Antibody Fv variants against a helix-turn-helix transcriptional regulator

The binder covers a patch of helices and loops on a helix-turn-helix transcriptional regulator from Gammaproteobacteria, where an exposed tryptophan lies among charged and polar side chains. All structures and binding outcomes here are computational predictions, and none comes from an assay.

Target sequence: MFSERLKKLRTEQGLTLEALAVKVDSTKSYIWELEKNNDKKPSADLVNKLAKELGTTVEYMLGADHDDKDMVFFREYKSLSDPTKKQLQGMLKVLRQGAKDDDSDS

Starting Fv: VH: QVQLRESGPGLVKPSQTLSLTCTVSGDSVTNDDYFWNWIRQRPGRGLEWIGYISHAGSTSYNPSLRSRIAISLETAKNQLSLRLSSVSAADTAIYYCARRKFIILGSSDAVAFDFWGQGTLVTVSS VL: DIQMTQSPSSLSASVGDRVTITCRASHNVEDEVNWYQQKPGKAPKLLIYAASYLQSGVPSRFSGSGSRTDFTLTISSLQPEDFAAYYCQQDELTPLTFGQGTRLEIK

Predicted starting complex, target first:
């Protein structure tokens, strides 16, 4: 569970093992071991750093049934350029307008 | 050139401890790119992973054998070892040591057993 | 534990034939599958890693493909020296596990 979630979150963000290890003050080898061995128990400090860096919660990484999908979206939104953010805001406005029209017709 | 060689007694009595050594030449057991593994092949059976030890001494063991396994490094001799306690006839096998190496593939890393020892037969018999 | 199931358990083929061996994982293993060749009395030898990458020194007639749960090893033109047992192995999650093996006999 932890191993699969760690690997999934890291690779989705395009982070190498080395890059993630540097960001959380660990080693490439130890991050790899965590991704391959569910029964390895990282320190609470490391789990906190991993959750922060990967934009998730400690609870999710440790086996909670759901991910905070709004936090994942918010992290991705924050990383966008200002022109792209404005484009997304405009797209959301159009989608909200369409959803209201559909509900009115029903 | 990297070579791995297993050594140890070929015959072990039931309930005793099986002890094997793998001597590595052409590379260091402390090289941080590698994980050092034990794998066995029982007669008429496929390959079974026993466990590994990292360059830094961190271990991982097959849960089916975990209570009976100890893998260690002897860095001064460039060796790794396997101890398997309380053996029975079911532990009769060819035992291999193998190197598991990182292979960089962009943001993903692959690992594979790229070098194997020749294997040593251990028979558990009265 | 992730179980690896190979098919077929054995096969016979003639020199020059195209041979395909399959491996199915019980869980998603992404591309973390390796293939090994083991000749009688010898240690296994790495052929393919990460599902599709050819190990250095391995003849190009060997290839691998697949992802997630279904993987294949292909020999495009079988040679007499290809008589051996073949094993897939998942490296996604410990305990590391191997398929039960495929014995290839040359007619």
């Amino acid at each position: 569970m932890f191993s699969e979630r760690l690997k999934k979150l890291r690779t989705e963000q395009g982070l190498t093992l080395e890059a993630l290890a540097v960001k959380v003050d660990s080693t490439k080898s130890y991050i790899w071991e965590l991704e391959k061995n569910n029964d390895k128990k990282p320190s609470a400090d490391l789990v906190n750093k991993l959750a922060k860096e990967l934009g998730t919660t400690v609870e999710y990484m440790l086996g909670a049934d759901h991910d905070d999908k709004d936090m994942v979206f918010f992290r991705e939104y924050k990383s966008l350029s200002d022109p792209t953010k404005k484009q997304l805001q405009g797209m959301l406005k159009v989608l909200r307008q369409g959803a209201k029209d559909d509900d009115s017709d029903s | 050139q990297v070579q791995l060689r297993e050594s140890g007694p070929g015959l072990v009595k039931p309930s005793q401890t099986l002890s094997l050594t793998c001597t590595v030449s052409g590379d260091s057991v402390t090289n941080d790119d590698y994980f050092w593994n034990w794998i066995r092949q029982r007669p008429g059976r496929g390959l079974e992973w026993i466990g590994y030890i990292s360059h830094a001494g961190s271990t991982s063991y097959n849960p089916s054998l975990r209570s009976r396994i100890a893998i260690s490094l002897e860095t001064a001799k460039n060796q790794l070892s396997l101890r398997l306690s309380s053996v029975s006839a079911a532990d009769t096998a060819i035992y291999y040591c193998a190197r598991r190496k990182f292979i960089i593939l962009g943001s993903s890393d692959a690992v594979a057993f790229d070098f194997w020892g020749q294997g040593t037969l251990v028979t558990v018999s009265s | 534990d992730i179980q690896m199931t190979q098919s077929p358990s054995s096969l016979s083929a003639s020199v020059g034939d195209r041979v395909t061996i399959t491996c199915r994982a019980s869980h998603n293993v992404e591309d973390e599958v390796n293939w090994y060749q083991q000749k009688p009395g010898k240690a296994p030898k790495l052929l393919i890693y990460a599902a599709s990458y050819l190990q250095s020194g391995v003849p190009s007639r060997f290839s691998g493909s697949g992802s997630r749960t279904d993987f294949t090893l292909t020999i495009s033109s079988l040679q007499p020296e290809d008589f051996a047992a073949y094993y897939c192995q998942q490296d996604e999650l410990t305990p590391l596990t191997f398929g039960q093996g495929t014995r290839l006999e040359i007619k």

HC and LC mark the binder's heavy and light chains, each numbered sequentially. At the start, HC CDR-H1 and CDR-H3 pack on target W32, CDR-H2 hydrogen-bonds to target E33, N37 and K40, and the LC meets target K7, K36 and N37. Each variant is built on the running best and compared with it.

1. HC F102Y adds a hydroxyl to a CDR-H3 ring that packs on target K28 and W32. Owing to this change, the complex is predicted to strengthen, and the variant becomes the running best. The ring keeps W32 and trades K28 for target L17, while HC R100 leaves W32 and LC L93 reaches target E4. These shifts point to no single cause.

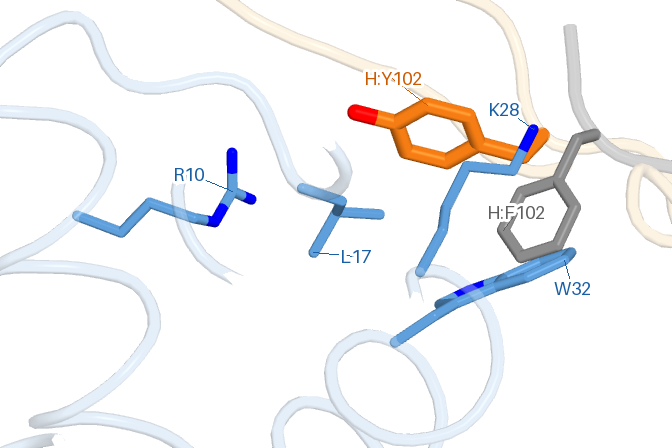
HC F102Y beside target L17, K28 and W32, with the old side chain gray, the new one orange and the target's residues blue. Each close-up shows one of several predicted models, with close polar atoms joined by dashes; some don't hold up in repeat predictions, and the text doesn't count them.

2. HC H55Y replaces a CDR-H2 histidine that hydrogen-bonds to target S29. The predicted affinity, set against the running best, comes out behind. Tyrosine only packs on S29, so the lost hydrogen bond is the likely cost.

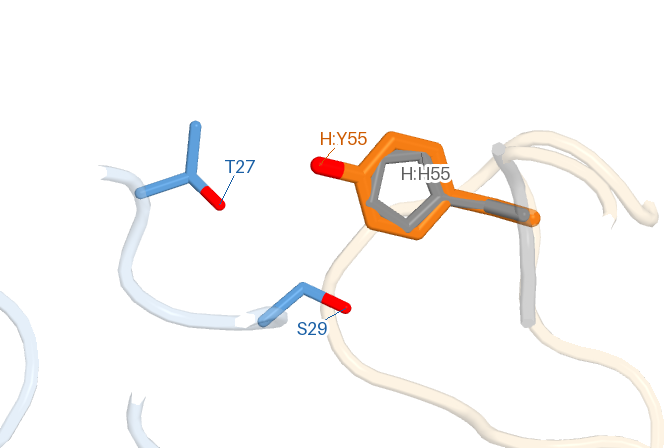
HC H55Y with target T27 and S29.

3. HC F35L removes a CDR-H1 ring lying against target S29, W32 and E33. Introducing it decreases the computed affinity. Leucine retains only W32, though the smaller footprint alone does not establish the cause.

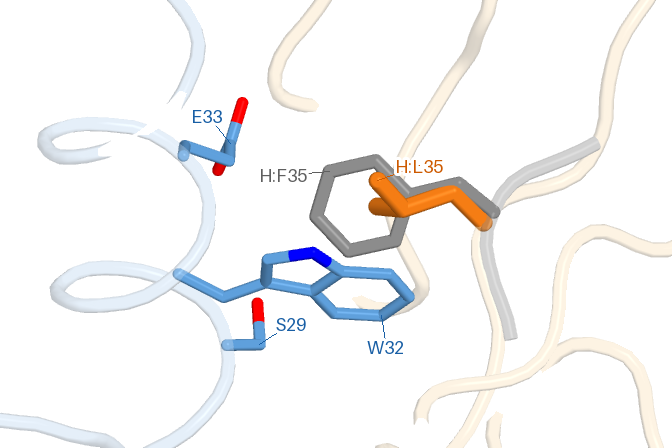
HC F35L with target S29, W32 and E33.

4. HC Y52W replaces a CDR-H2 tyrosine that both packs on and hydrogen-bonds to target E33 and N37. Carrying it, the binder is predicted to be severely impaired in binding. The complex has no reliable modelled arrangement, so new contacts cannot be read. Plausibly, the bulkier indole fits poorly and cannot stand in for the hydroxyl.

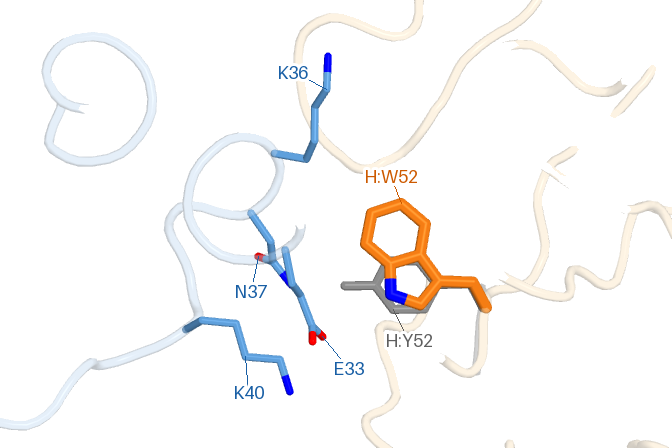
HC Y52W with target E33, K36, N37 and K40.

5. HC K101F and LC T94V come together. HC K101 in CDR-H3 grazes target W32, while LC T94 in CDR-L3 hydrogen-bonds to target N37 and the K36 backbone. Owing to the pair, the modelled complex weakens. HC F101 finds no lasting contact. Valine keeps the backbone-to-backbone bond and packs on K36 and N37, but loses threonine's side-chain bonds, and HC Y52 also loses its bond to N37. The thinner polar network may be responsible, but neither change is isolated.

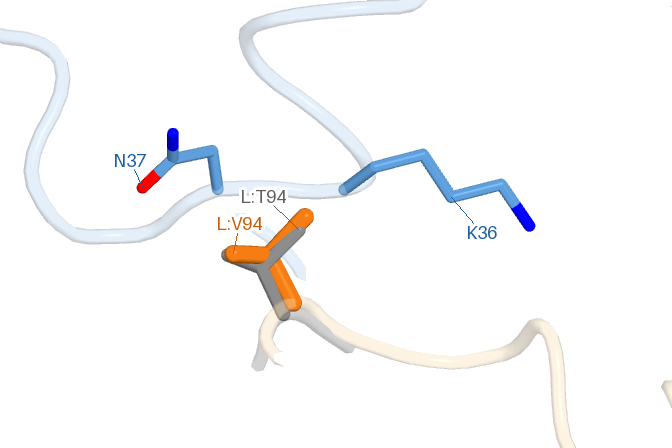
LC T94V with target K36 and N37.

6. LC E92Y replaces a CDR-L3 glutamate salt-bridged to target K7. The predicted affinity comes out ahead, making this the running best. Tyrosine packs on target E4, LC D91 gains a salt bridge to target K36, and HC R100 now lies near that same positive lysine. Removing an acid close to E4 may be worth more than the lost bridge.

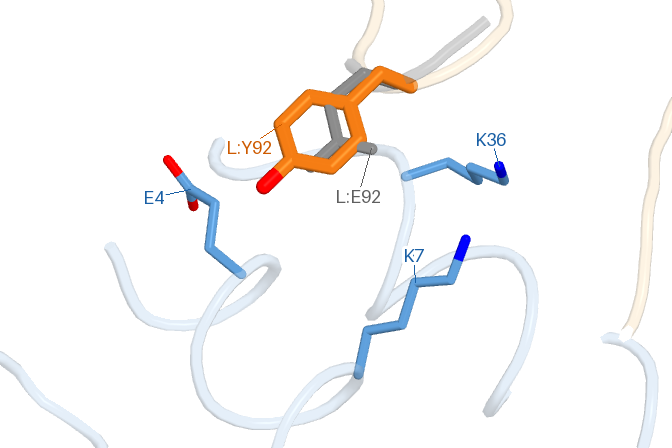
LC E92Y with target E4, K7 and K36.

7. LC L93W enlarges a CDR-L3 leucine that rests on target E4 and K36. Introducing it lowers the predicted affinity. Tryptophan keeps E4 but trades K36 for target N38. LC Y92 loses E4 and HC D32 loses its salt bridge to target K28, suggesting that the bulk shifts the binder.

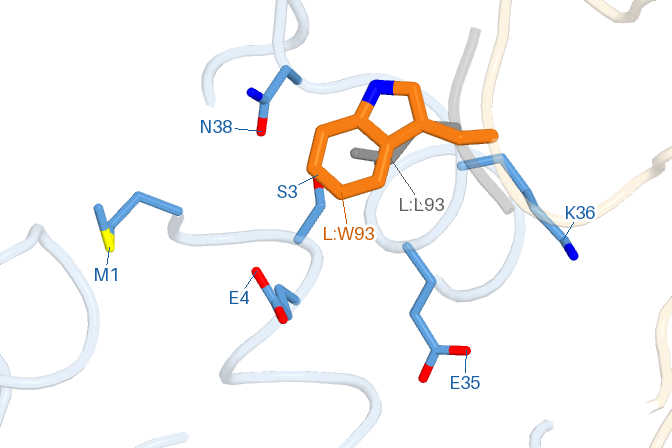
LC L93W with target E4, K36 and N38.

8. LC E32P replaces a CDR-L1 glutamate that forms salt bridges with target K7 and K36. With proline here, the binder is impaired in computed binding. Proline only brushes K7, and HC D109 comes close to the like-charged target E35. Leaving the lysines without this acidic partner probably accounts for the decline.

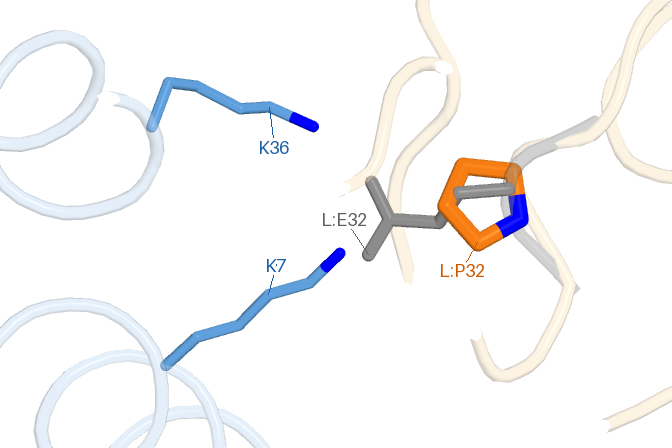
LC E32P with target K7 and K36.

9. HC R100S shortens the CDR-H3 arginine lying near target K36. The complex is predicted to hold about as before, and the change is not kept. Serine makes no stable contact, and HC Y52 gains packing on target W32. Any relief of repulsion may be offset as LC D91 loses its bridge to K36 and HC D109 approaches target E35.

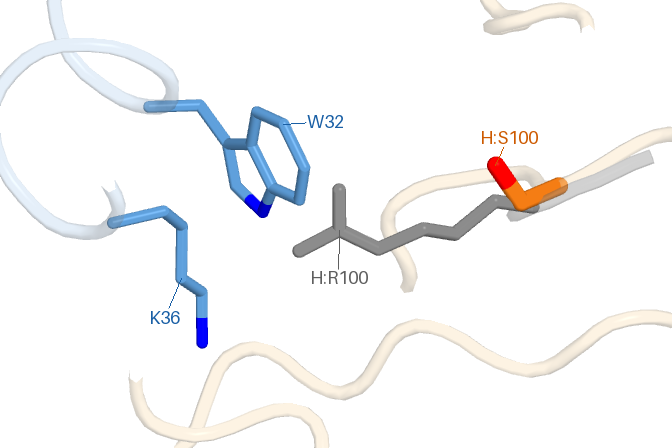
HC R100S with target W32 and K36.

10. LC E32D shortens the acid that pairs with target K7 and K36. The predicted affinity comes out about even, so glutamate stays. Aspartate keeps both bridges, and LC E30 gains one to K7. Taken with the proline result, this suggests that charge matters more than length here.

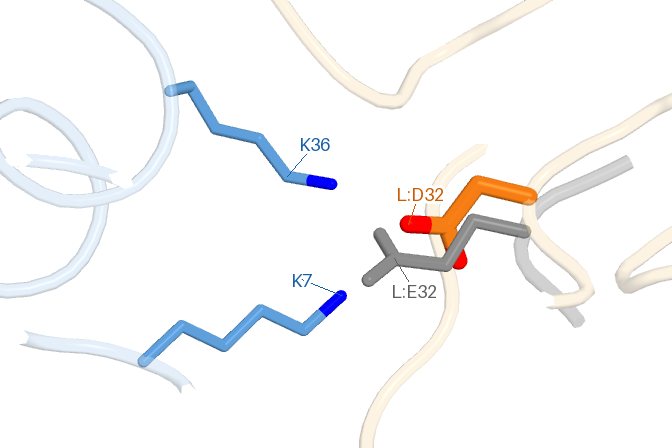
LC E32D with target K7 and K36.

11. HC F35N puts a small amide in place of the ring on target S29, W32 and E33. Introducing it leaves the computed affinity essentially unchanged, and phenylalanine stays. Asparagine scarcely reaches W32, so the contacts do not explain why it fares better than leucine.

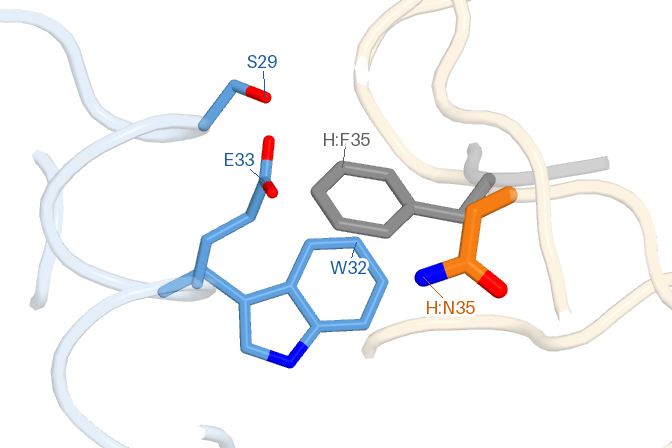
HC F35N with target S29, W32 and E33.

12. LC L93F puts a ring in place of the leucine on target E4 and K36. Carrying it, the binder is predicted to bind less well. Phenylalanine keeps K36 and trades E4 for target S3. As with tryptophan, the contacts from LC Y92 to E4 and HC D32 to target K28 disappear, and here the LC D91 bridge to K36 goes too. Aromatic bulk seems to unsettle the fit.

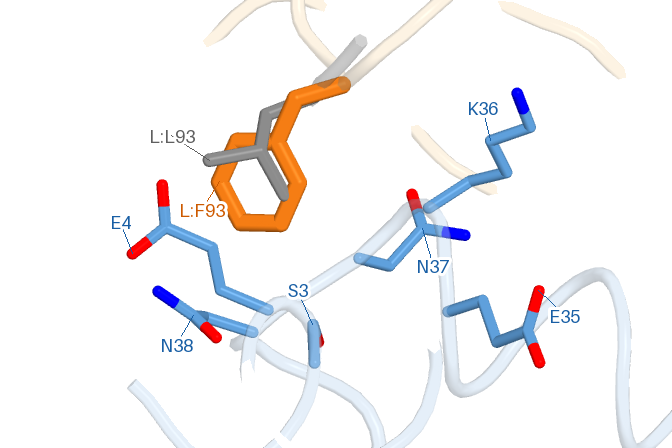
LC L93F with target S3, E4 and K36.

13. HC R100M and HC Y102F alter CDR-H3 together, replacing the arginine near target K36 and the tyrosine on target L17 and W32. Owing to the pair, the modelled complex strengthens and becomes the running best. Methionine packs on W32, as does HC Y52, and the restored phenylalanine covers target K28, S29 and W32. HC D32 gains a backbone hydrogen bond to S29, and HC D109 packs on L17. They lose their respective salt bridges to K28 and target R10, and LC D91 loses its bridge to K36. Fuller nonpolar cover of W32 may outweigh these losses, but neither change can be credited alone.

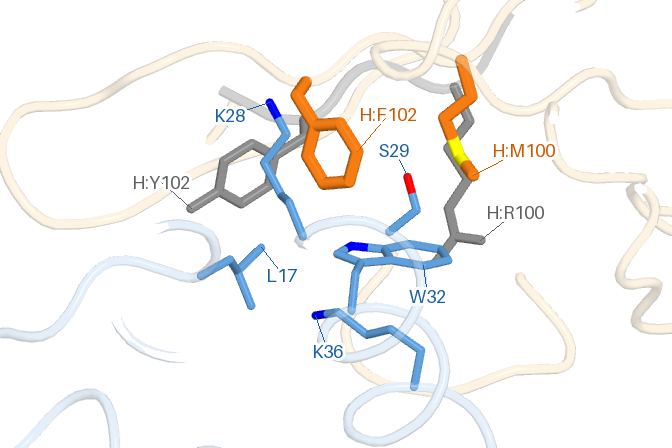
HC R100M and HC Y102F with target L17, K28, S29, W32 and K36.

14. HC S58N replaces a CDR-H2 serine hydrogen-bonded to target E33 and K40. The predicted affinity comes out level with the running best, and serine stays. Asparagine keeps only the bond to E33, so the one to K40 appears dispensable.

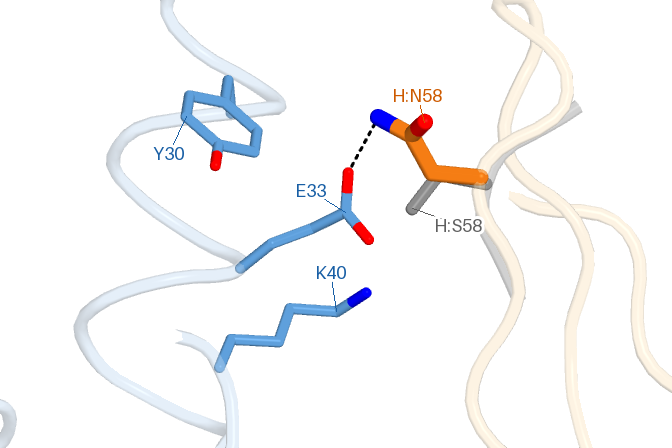
HC S58N with target Y30, E33 and K40.

15. LC Y92F removes the hydroxyl from the ring on target E4. Introducing it makes little difference to the computed affinity, and it is not adopted. Phenylalanine merely skims target K7, E35 and K36, suggesting that neither the hydroxyl nor the E4 packing is essential.

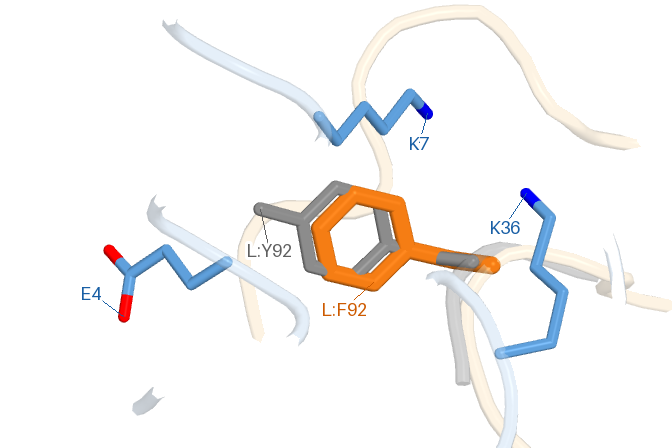
LC Y92F with target E4, K7 and K36.

16. HC S58F and LC E30V replace the serine bonded to target E33 and K40 and a CDR-L1 glutamate bridged to target K7. Carrying both, the binder is impaired in predicted binding. Phenylalanine makes only glancing contact with E33 and K40, and valine has no consistent partner. Either polar loss could be responsible.

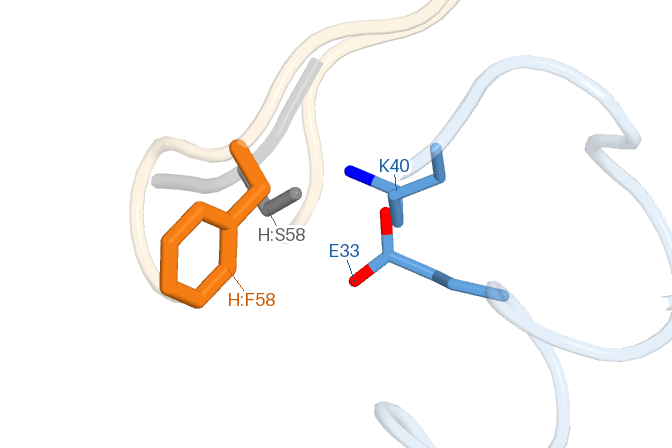
HC S58F with target E33 and K40.

17. LC Y53N and LC Y92L replace a CDR-L2 tyrosine with no regular target contact and the tyrosine on target E4. With both changes, the complex is expected to hold much as before, and neither is kept. LC N53 stays clear of the target, while leucine lightly touches target K7, E35 and K36. This fits the idea that LC position 92 benefits mainly from losing its charge.

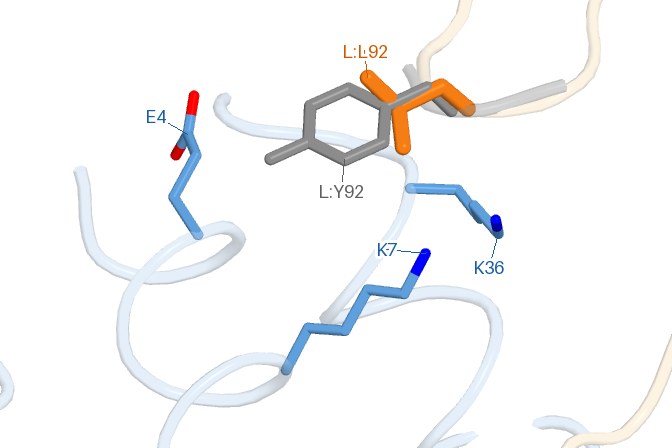
LC Y92L with target E4, K7 and K36.

The overall best is variant 13, which differs from the start by HC R100M and LC E92Y, with HC position 102 back to phenylalanine. It is predicted to bind far better than the start, with moderate confidence in the modelled interface.

Final Fv: VH: QVQLRESGPGLVKPSQTLSLTCTVSGDSVTNDDYFWNWIRQRPGRGLEWIGYISHAGSTSYNPSLRSRIAISLETAKNQLSLRLSSVSAADTAIYYCARMKFIILGSSDAVAFDFWGQGTLVTVSS VL: DIQMTQSPSSLSASVGDRVTITCRASHNVEDEVNWYQQKPGKAPKLLIYAASYLQSGVPSRFSGSGSRTDFTLTISSLQPEDFAAYYCQQDYLTPLTFGQGTRLEIK

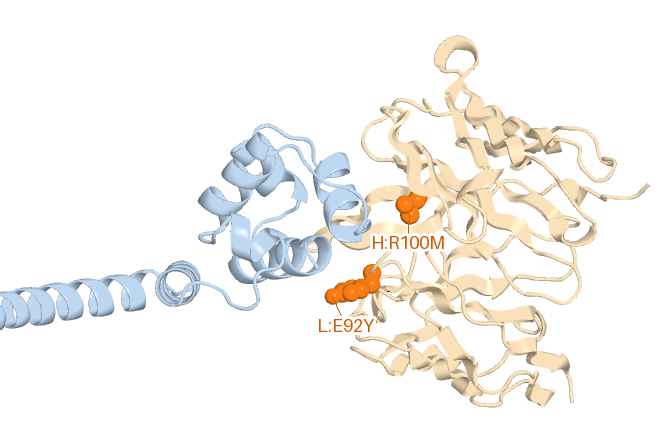
The whole final complex, with the target pale blue, the binder pale orange and the side chains that differ from the start as orange spheres.

Against this target, the predictions favor nonpolar cover of target W32, supplied by HC M100, F102, V111 and F35. Removing the arginine's charge at HC 100 is not enough alone, and at HC 35 asparagine is tolerated while leucine is not. Around target E33, N37 and the K36 backbone, they favor hydrogen-bonding side chains: tyrosine at HC 52, serine or asparagine at HC 58 and probably threonine at LC 94. Target K7 and K36 call for an acid of either length at LC 32, whereas LC 92, beside target E4, does better uncharged. The predictions argue against aromatic rings at LC 93, proline at LC 32, tyrosine in place of HC H55 and, most strongly, tryptophan at HC 52.